# Antibody Fv variants against ribosomal protein uL29

The target was bacterial large ribosomal subunit protein uL29.

Target sequence: MKNSELTSLTMEELHNRLLSEREQLQKLKFAHAISPIENPMKIKETRKTIARILSVINNKEQSKG

Starting Fv: VH: QVQLVQSGAEVKKPGASVKVSCKASGYTFTTPLMNWVRQAPGQGLEWMGEINLEDDDPYYDEKFQGRVTMTRDTSISTAYMELSRLRSDDTAVYYCARPDLEDEDSLAYWGQGTTVTVSS VL: DIQMTQSPSFLSASVGDRVTITCRASQSIGSYLAWYQQKPEKAPKRLIYKASTLSSGVPSRFSGSGSGTEFTLTISSLQPEDFATYYCQQLYSNSNTFGQGTKLEIK

A model of the two together, with the target as the first chain:
Amino acid sequence: MKNSELTSLTMEELHNRLLSEREQLQKLKFAHAISPIENPMKIKETRKTIARILSVINNKEQSKG
Amino acid sequence: QVQLVQSGAEVKKPGASVKVSCKASGYTFTTPLMNWVRQAPGQGLEWMGEINLEDDDPYYDEKFQGRVTMTRDTSISTAYMELSRLRSDDTAVYYCARPDLEDEDSLAYWGQGTTVTVSS
Amino acid sequence: DIQMTQSPSFLSASVGDRVTITCRASQSIGSYLAWYQQKPEKAPKRLIYKASTLSSGVPSRFSGSGSGTEFTLTISSLQPEDFATYYCQQLYSNSNTFGQGTKLEIK
Repeated sequence: MKNSELTSLTMEELHNRLLSEREQLQKLKFAHAISPIENPMKIKETRKTIARILSVINNKEQSKG
Repeated sequence: QVQLVQSGAEVKKPGASVKVSCKASGYTFTTPLMNWVRQAPGQGLEWMGEINLEDDDPYYDEKFQGRVTMTRDTSISTAYMELSRLRSDDTAVYYCARPDLEDEDSLAYWGQGTTVTVSS
Repeated sequence: DIQMTQSPSFLSASVGDRVTITCRASQSIGSYLAWYQQKPEKAPKRLIYKASTLSSGVPSRFSGSGSGTEFTLTISSLQPEDFATYYCQQLYSNSNTFGQGTKLEIK
């Protein structure tokens, strides 16, 4: 998901998405520890998505007066 | 302009630990991912891992799992890499590095490097 | 675990030469590849990202090409300041591995 799509979300939607992505990351990390042959791109993409969400949350918080 | 300024050179004995710091300064921010890369004398670059500075969530290369710890202190814009149970082949220059706004994956900003020498 | 193999490991060339360095991935990495230049006692400097996009401030004599498993860095007319070691890095997998490097020396 690109930053432009994320900036249109409300703060509540962003936090809900962050929670979902963090849960997905833990599942992927656990699956990878059991079977390292899984698609290596999934963990990386999830980490990048979490990073993008956190950046958008920080920007919205900084713009509040 | 983003600058990454690392702590000074360290000399350690085998079995000890070293903690290298990397302070970010400047006003342009990339993604919240800080990378650590090392280079042994006369050798190539070796990726050690990355940490999400906003989430304090590291991911380590398999070769360093169990010996490396990456942390951060956002109040002073500083990331840390700690390597434990040092051996002579851990002698290297250690770099912190981050992406820029052009590309979220590749490493545009590099610290000056920290030389760690492990000798008896 | 994706291995990156550069060739040649060592290259001797003259100012003005066209130089080509190749990087091969052990599996497809799409265009998730960057090129770096490193001079002695200095941190690496990014030249190319996404296989073919020139970083800001990098001279246009540098170019990158390739996708999948084979990638090329080209210097169209070698300058004195281009004598350095060059590294590729794959950015596809969870571990962002580097190639072993290509040292480019003046002949």

All structures and outcomes below were predicted by computation, and none was measured in an assay.

## Round 1

The H:p.Asp55Ile + H:p.Asp105Leu + L:p.Tyr32Lys variant was set against the starting design, and its predicted binding was inferior. (H: and L: mark the heavy and light chains, each numbered sequentially; target residues have no prefix.) Originally, H:Asp55 formed a salt bridge with Arg22 and touched Leu54, H:Asp105 paired with Lys48, and L:Tyr32 rested on Met41. The variant could not be placed reliably on the target, so no single mutation could be blamed.

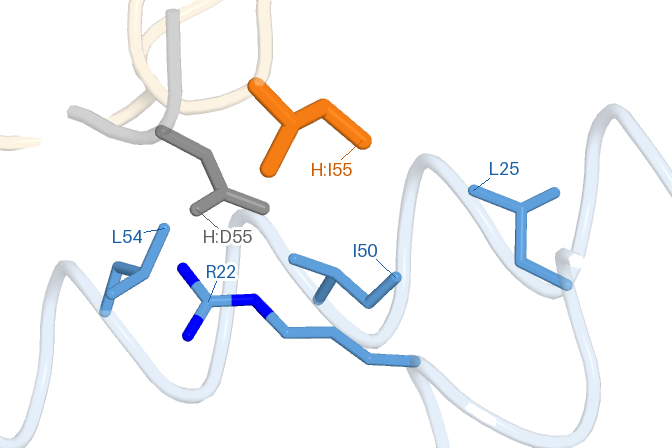
H:p.Asp55Ile near Arg22 and Leu54, with the old side chain in gray, the new one in orange and target residues in blue. Only one of the repeated predictions is pictured each time, with dashes for its possible hydrogen bonds; only those that persist from model to model count as bonds in the text.

## Round 2

The binder with H:p.Asp55Leu + H:p.Asp57Gln + H:p.Tyr59Phe was predicted to underperform the starting design. All three sites lay in CDR-H2, where H:Asp57 had paired with Lys29 and Arg47, and H:Tyr59 had lain against Ile43 and Arg47. No dependable binding geometry emerged. Removing two carboxylates at once may have left this loop poorly matched to the basic residues opposite.

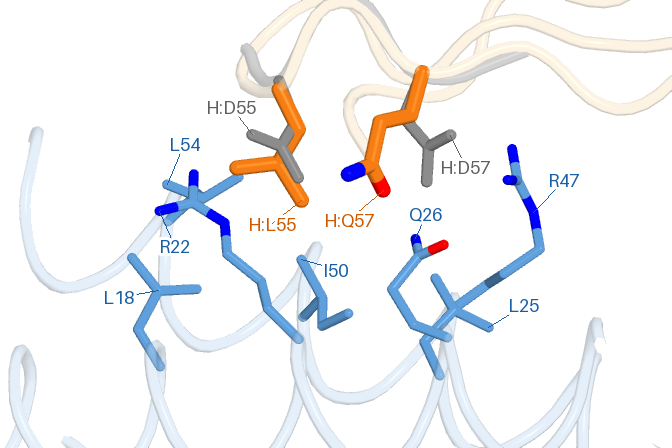
H:p.Asp55Leu + H:p.Asp57Gln laid onto the earlier design's pose, near Arg22, Gln26, Arg47 and Leu54.

## Round 3

With H:p.Pro32Met + H:p.Glu104Asp + L:p.Tyr92Val, the binder was expected to bind less avidly than the starting design. H:Pro32 had contacted Ala51, H:Glu104 in CDR-H3 had bridged Lys48 and Arg52, and L:Tyr92 had leaned on Met41. The mutations removed a rigid proline, shortened an acid and deleted an aromatic ring, but the modelled complex was too uncertain to show which mattered.

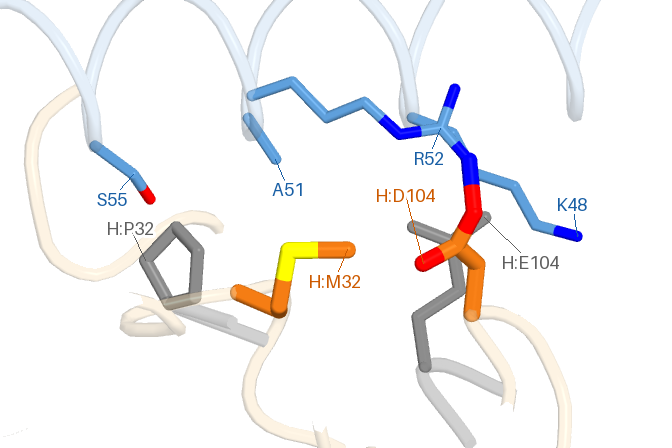
H:p.Glu104Asp + H:p.Pro32Met with Lys48, Ala51, Arg52 and Ser55.

## Round 4

For H:p.Pro32Trp + H:p.Asp57Gln + L:p.Leu91Gln, the computed verdict was an impaired binder relative to the start. A bulky indole replaced the proline beside Ala51, the charge facing Lys29 and Arg47 was removed, and L:Leu91, which had a backbone hydrogen bond with Lys44, became polar. The new contacts could not be established. As in round 2, neutralizing H:Asp57 was a plausible contributor.

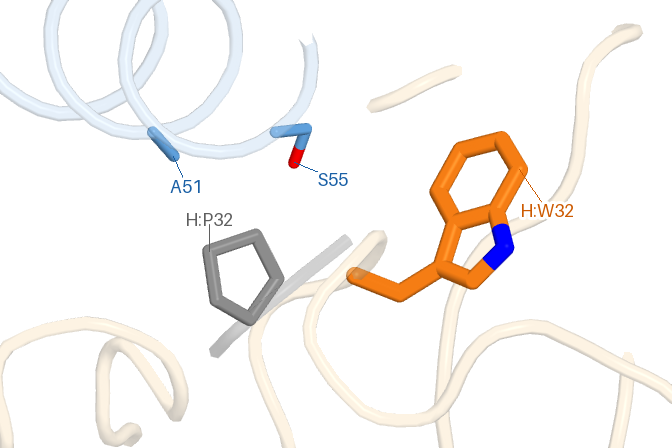
H:p.Pro32Trp beside Ala51 and Ser55.

## Round 5

H:p.Asp57Glu + L:p.Tyr32His + L:p.Asn96Asp was flagged as possibly neutral for predicted affinity, and the starting design was retained. L:Asp96 turned a hydrogen bond with Lys44 into a salt bridge, L:His32 kept the Met41 contact, and L:Ser93 met Pro40. However, H:Glu57 found no steady partner, and hydrogen bonds were lost from H:Glu54 to Asn58 and from L:Leu91 and L:Ser93 to Lys44. Gains and losses may have cancelled.

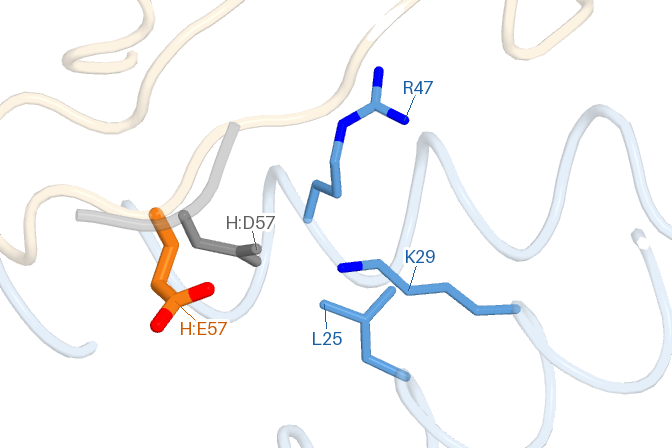
H:p.Asp57Glu with Leu25, Lys29 and Arg47.

## Round 6

Compared with the starting design, H:p.Asp55Ile + H:p.Asp105Asn + L:p.Tyr32Lys showed inferior predicted binding. It differed from round 1 only in having a polar amide instead of leucine at H:105, and again lacked a trustworthy pose. Both variants gave up acids facing Arg22 and Lys48 and replaced a ring on Met41 with lysine, whose charge might be unwelcome near such a basic surface.

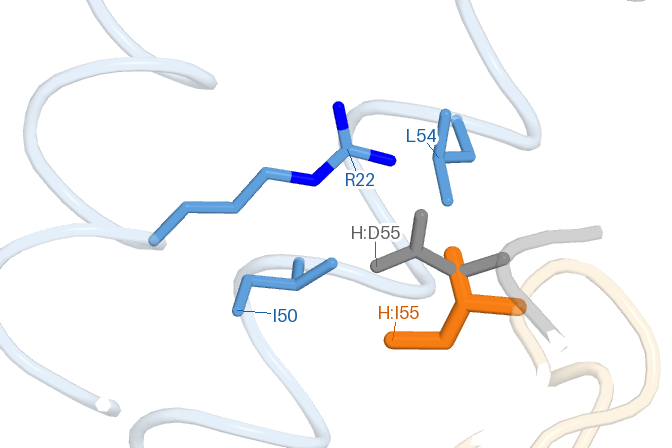
H:p.Asp55Ile with Arg22, Ile50 and Leu54.

## Round 7

The binder with H:p.Tyr59Glu + L:p.Tyr32Val + L:p.Asn94Leu was predicted to match the starting design and was not kept. L:Leu94 lay against Ile43 and Lys44, without asparagine's hydrogen bonds to the Pro40 and Lys44 backbone, and L:Tyr92 reached Pro40. H:Glu59 only grazed Arg47, L:Val32 left Met41, H:Glu104 lost Lys48, and H:Glu54 lost Asn58. The new nonpolar contacts perhaps offset these losses.

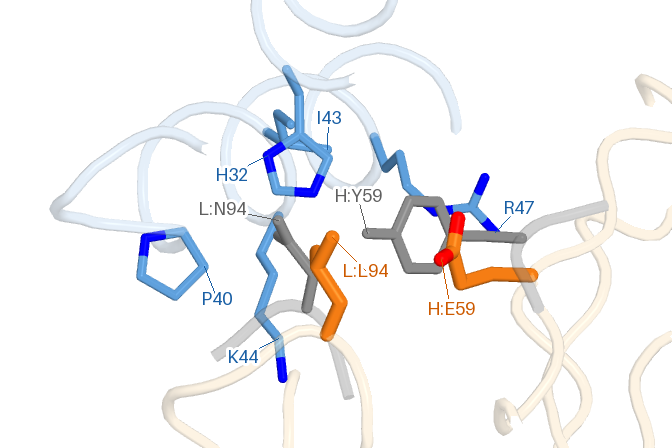
L:p.Asn94Leu + H:p.Tyr59Glu with Pro40, Ile43, Lys44 and Arg47.

## Round 8

With H:p.Asp55Ile + H:p.Pro58Lys + L:p.Ser93Asn, the binder was expected to bind more avidly than the start, and it became the best design so far. H:Ile55 packed against Arg22 in place of the salt bridge, plausibly using arginine's aliphatic stem. H:Lys58 merely brushed Lys29, and L:Asn93 kept the backbone hydrogen bond with Lys44.

Elsewhere, Lys48 switched its salt bridge from H:Glu104 to H:Glu50 and gained a backbone hydrogen bond with H:Glu104, while L:Asn94 lost its bond to the Lys44 backbone. Since H:Ile55 had also appeared in rounds 1 and 6, the accompanying mutations evidently mattered.

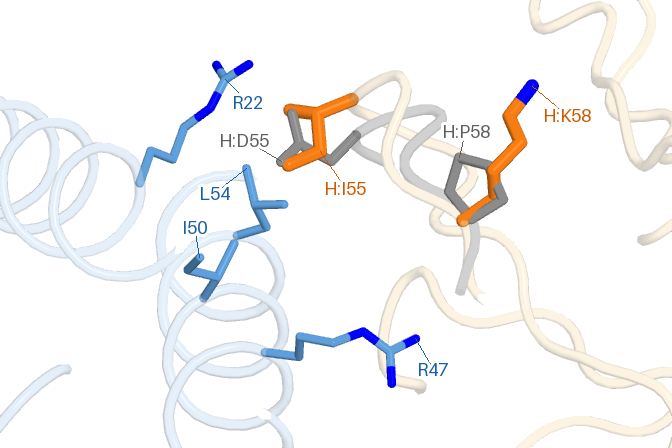
H:p.Asp55Ile + H:p.Pro58Lys with Arg22, Arg47, Ile50 and Leu54.

## Round 9

For H:p.Leu33Asn + H:p.Ile55Phe + L:p.Tyr92Val, the computed verdict was a severely impaired binder relative to the round 8 design. H:Leu33 had packed against Lys48 and Ala51, H:Ile55 against Arg22, and L:Tyr92 against Met41. Altering polarity or size at three packing sites may have spoiled the fit, although no reliable complex was available to confirm this.

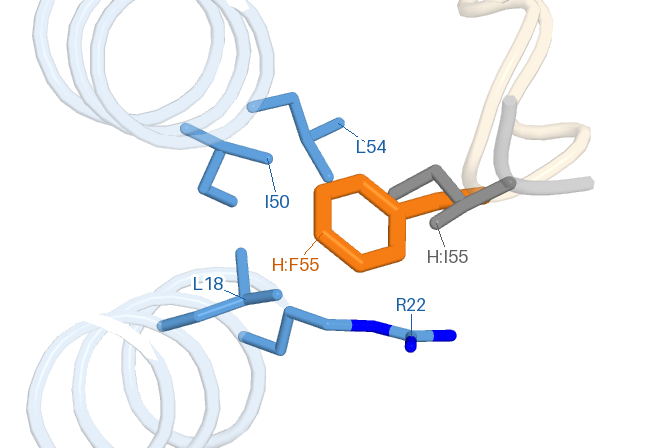
H:p.Ile55Phe laid onto the earlier design's pose, near Leu18, Arg22, Ile50 and Leu54.

## Round 10

H:p.Thr30Arg + H:p.Ile55Leu + H:p.Asp57Asn was flagged for a large predicted affinity loss against the best design so far. H:Thr30 had only skimmed Ser55, whereas H:Ile55 had met Arg22 and H:Asp57 had paired with Lys29 and Arg47. The variant's placement was uncertain. Asparagine preserves aspartate's size but not its charge, so the result fitted a need for an acid at H:57 without isolating it.

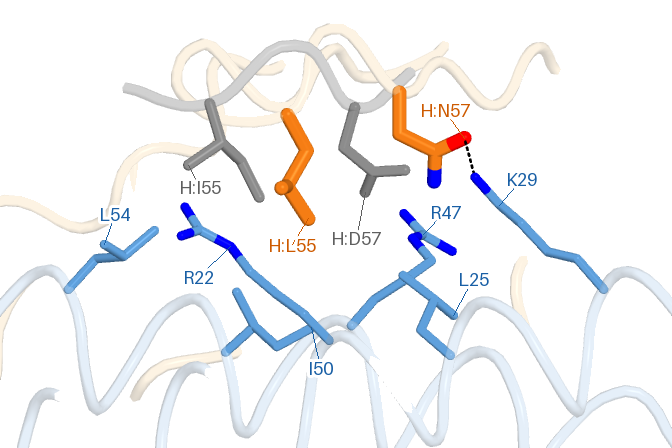
H:p.Ile55Leu + H:p.Asp57Asn with Arg22, Lys29 and Arg47.

## Round 11

The H:p.Pro32Trp + L:p.Tyr92Asn variant was set against the best design so far, and its predicted binding was far inferior. H:Pro32 had sat against Ala51 and Leu54, and L:Tyr92 against Met41. Tryptophan may have been too large, or asparagine a poor partner for methionine; without a credible pose, these explanations could not be separated.

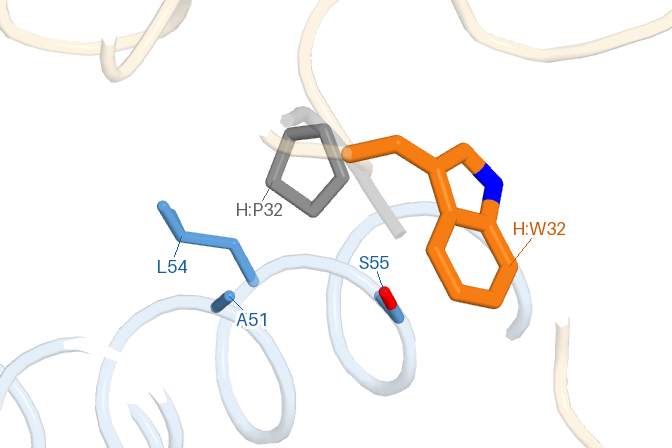
H:p.Pro32Trp laid onto the earlier design's pose, near Ala51, Leu54 and Ser55.

## Round 12

The binder with H:p.Thr28His + L:p.Tyr92Met was predicted to match the round 8 design, which was retained. Like the threonine before it, H:His28 stayed peripheral, brushing Gln62 and now also Asn58 and Asn59. L:Met92 touched Met41 and Lys44 only lightly, suggesting that tyrosine's firmer contact with Met41 was dispensable in this setting.

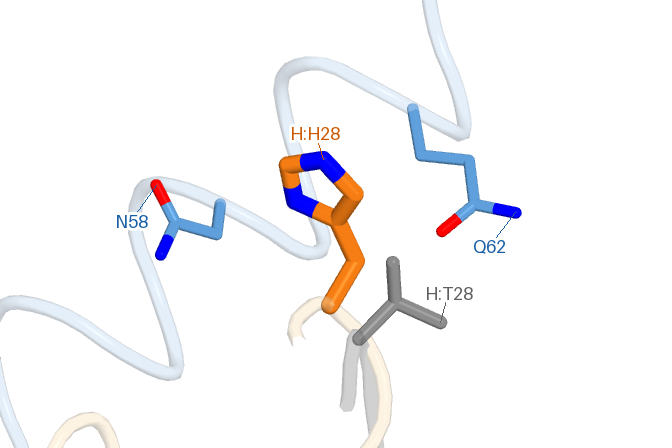
H:p.Thr28His near Asn58 and Gln62.

## Round 13

With H:p.Glu104Leu + L:p.Asn96Asp, the binder was expected to bind more avidly than the best design so far, and both mutations were carried forward. H:Leu104 exchanged the Arg52 salt bridge for packing against that residue, while keeping the contact and backbone hydrogen bond with Lys48. L:Asp96 converted a hydrogen bond with Lys44 into a salt bridge, and H:Asp105 also paired with Lys44. The combination seemed to suit two aspects of basic side chains, with acids at the charged tip of one and leucine along the stems of others.

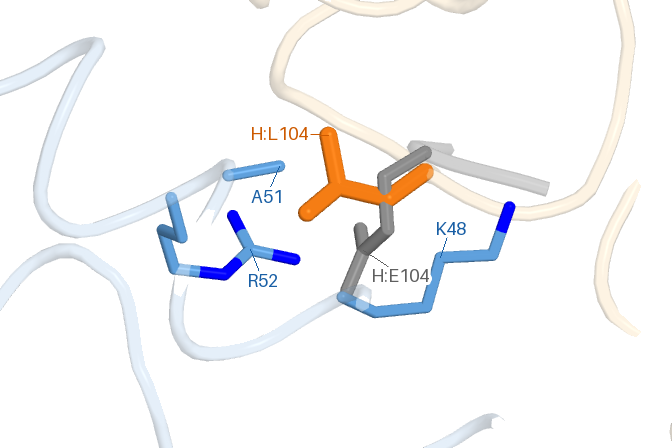
H:p.Glu104Leu with Lys48, Ala51 and Arg52.

## Round 14

For H:p.Thr30Gln + H:p.Asp57Glu + H:p.Asp105Trp, the computed verdict was an improved binder, which replaced the round 13 design. H:Trp105 gave up the Lys44 salt bridge and spread across Lys44, Glu45 and Lys48. The longer H:Glu57 kept the Lys29 salt bridge, released Arg47 and hydrogen-bonded to Gln26. Arg47 instead gained packing from H:Tyr59 and a hydrogen bond from L:Asn94, while H:Gln30 remained marginal at Ser55. Broad coverage of the helix by the indole may have helped, particularly with L:Asp96 still balancing the charge of Lys44.

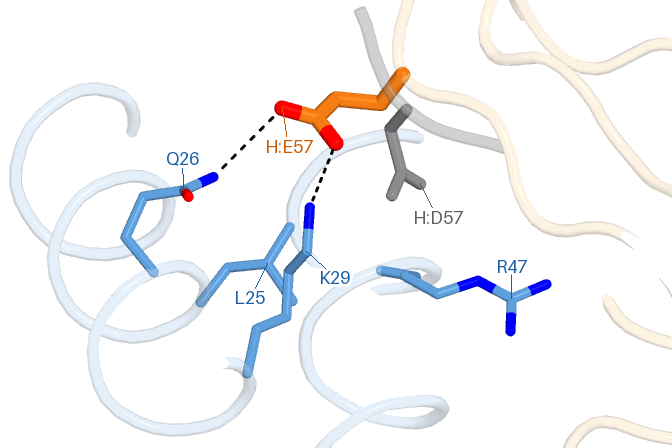
H:p.Asp57Glu with Leu25, Gln26, Lys29 and Arg47.

## Round 15

H:p.Thr28Asn + L:p.Asn93Asp was flagged as possibly leaving predicted affinity unchanged, so the round 14 design stood. H:Asn28 still only grazed Gln62, L:Asp93 preserved the backbone hydrogen bond with Lys44, and H:Glu57 added a Leu25 contact. Serine, asparagine and aspartate had all supported the bond at L:93, consistent with an interaction that depended little on the side chain.

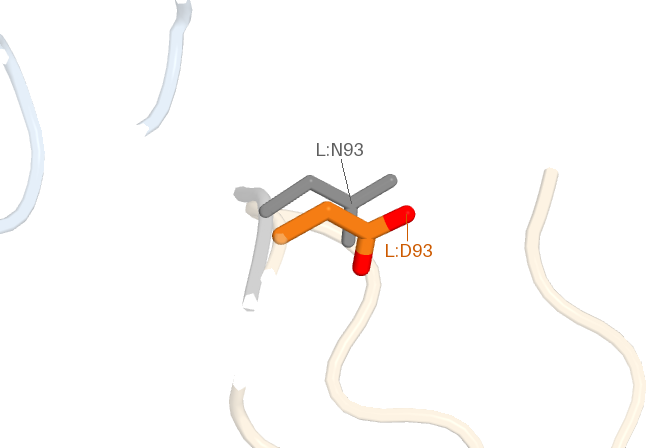
L:p.Asn93Asp, with no target residue close enough to be drawn.

## Round 16

Set against the best design so far, H:p.Phe29Thr + H:p.Pro32Tyr + H:p.Glu54Lys was indistinguishable in predicted binding and was not adopted. H:Lys54 stayed on Leu54 but lost the Asn58 hydrogen bond. H:Tyr32 left Ala51, lay against Leu54 and Asn58, and supplied its own bond to Asn58, possibly compensating. H:Thr29 lost a faint Gln62 contact. Elsewhere, H:Glu57 met Leu25, H:Tyr59 met Ile43, and H:Lys58 gained a backbone hydrogen bond with Lys29.

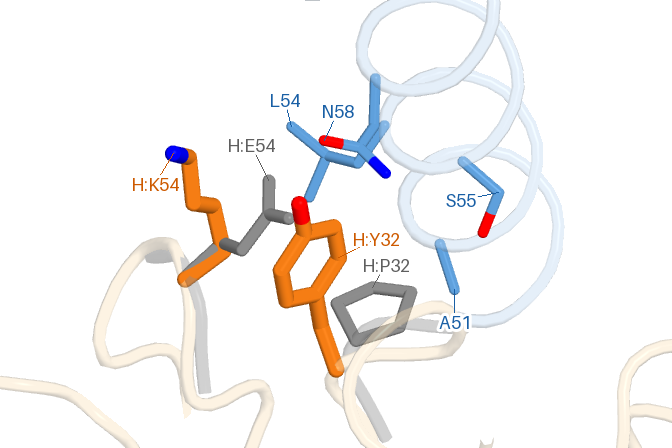
H:p.Pro32Tyr + H:p.Glu54Lys with Ala51, Leu54, Ser55 and Asn58.

## Round 17

The binder with H:p.Leu33Phe + H:p.Asn52Met + L:p.Asn94Val was predicted to underperform the best design so far by a wide margin. H:Leu33 had rested on Ala51, H:Asn52 had lightly touched Ile50, Ala51 and Leu54, and L:Asn94 had hydrogen-bonded to Arg47. No convincing arrangement was obtained. Two larger side chains may have crowded the helix around Ala51, and valine's side chain offered no hydrogen bond.

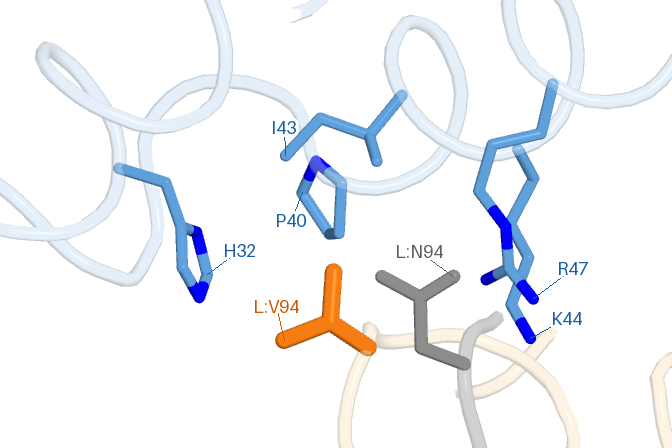
L:p.Asn94Val with Pro40, Ile43, Lys44 and Arg47.

## Round 18

With H:p.Glu57Asp + H:p.Trp105Leu + L:p.Tyr92Leu, the binder was expected to bind less avidly than the best design so far. H:Asp57 kept Lys29 and regained Arg47 but lost Gln26. H:Leu105 contacted Lys44 and Lys48 without reaching Glu45, and L:Leu92 stayed on Met41. Smaller side chains probably covered less of the target, a cost the restored salt bridge apparently did not repay.

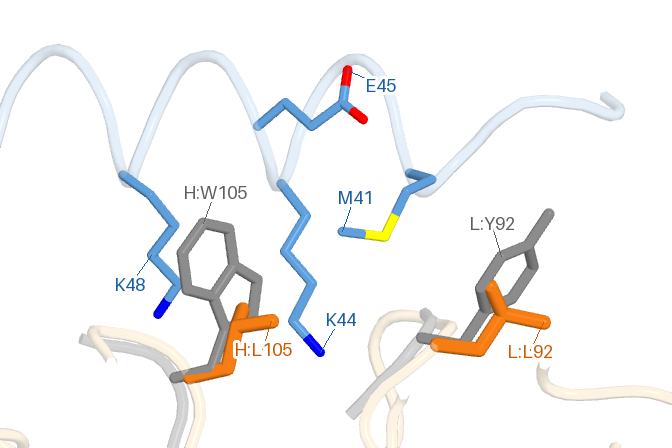
H:p.Trp105Leu + L:p.Tyr92Leu with Met41, Lys44, Glu45 and Lys48.

## Overall best design and target preferences

The round 14 design ranked highest, combining the mutations of rounds 8, 13 and 14. Its predicted binding was far better than that of the start, and its interface was modelled with moderate confidence.

Final Fv: VH: QVQLVQSGAEVKKPGASVKVSCKASGYTFQTPLMNWVRQAPGQGLEWMGEINLEIDEKYYDEKFQGRVTMTRDTSISTAYMELSRLRSDDTAVYYCARPDLEDLWSLAYWGQGTTVTVSS VL: DIQMTQSPSFLSASVGDRVTITCRASQSIGSYLAWYQQKPEKAPKRLIYKASTLSSGVPSRFSGSGSGTEFTLTISSLQPEDFATYYCQQLYNNSDTFGQGTKLEIK

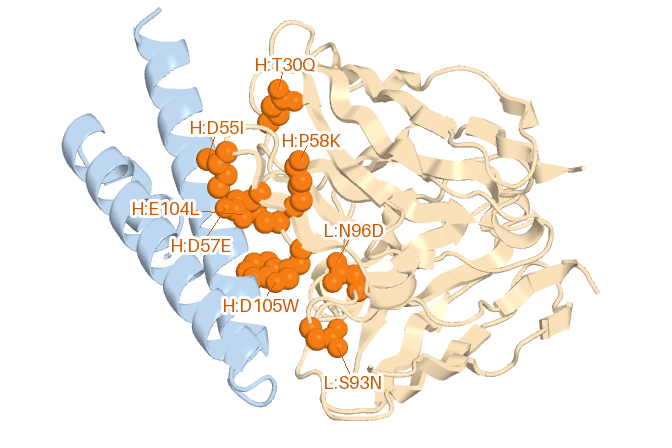
The whole final complex, with the target in pale blue, the binder in pale orange and side chains that differ from the start as orange spheres.

The predictions favored a mixture of acids and hydrophobic side chains against these basic helices. Acids served at H:50 for Arg47 and Lys48, at H:57 for Lys29, and at L:96 for Lys44. Three other starting acids gave way to packing residues: H:Ile55 on Arg22, H:Leu104 on Lys48 and Arg52, and the large H:Trp105 across Lys44, Glu45 and Lys48. H:Pro32 and H:Leu33 covered the nonpolar patch around Ala51, L:Tyr32 and L:Tyr92 covered Met41, and H:Tyr59 lay on Arg47. Hydrogen bonds from CDR-L3 to Lys44 and Arg47, and from H:Glu54 to Asn58, completed the interface.

The predictions disfavored variants with a neutral amide at H:57, asparagine or phenylalanine at H:33, leucine or phenylalanine at H:55, lysine at L:32, or valine or asparagine at L:92. Tryptophan and methionine at H:32 also appeared only in poorer variants, although tyrosine was tolerated. Because every round combined mutations, these preferences apply to the combinations tried and remain inferences for any single residue.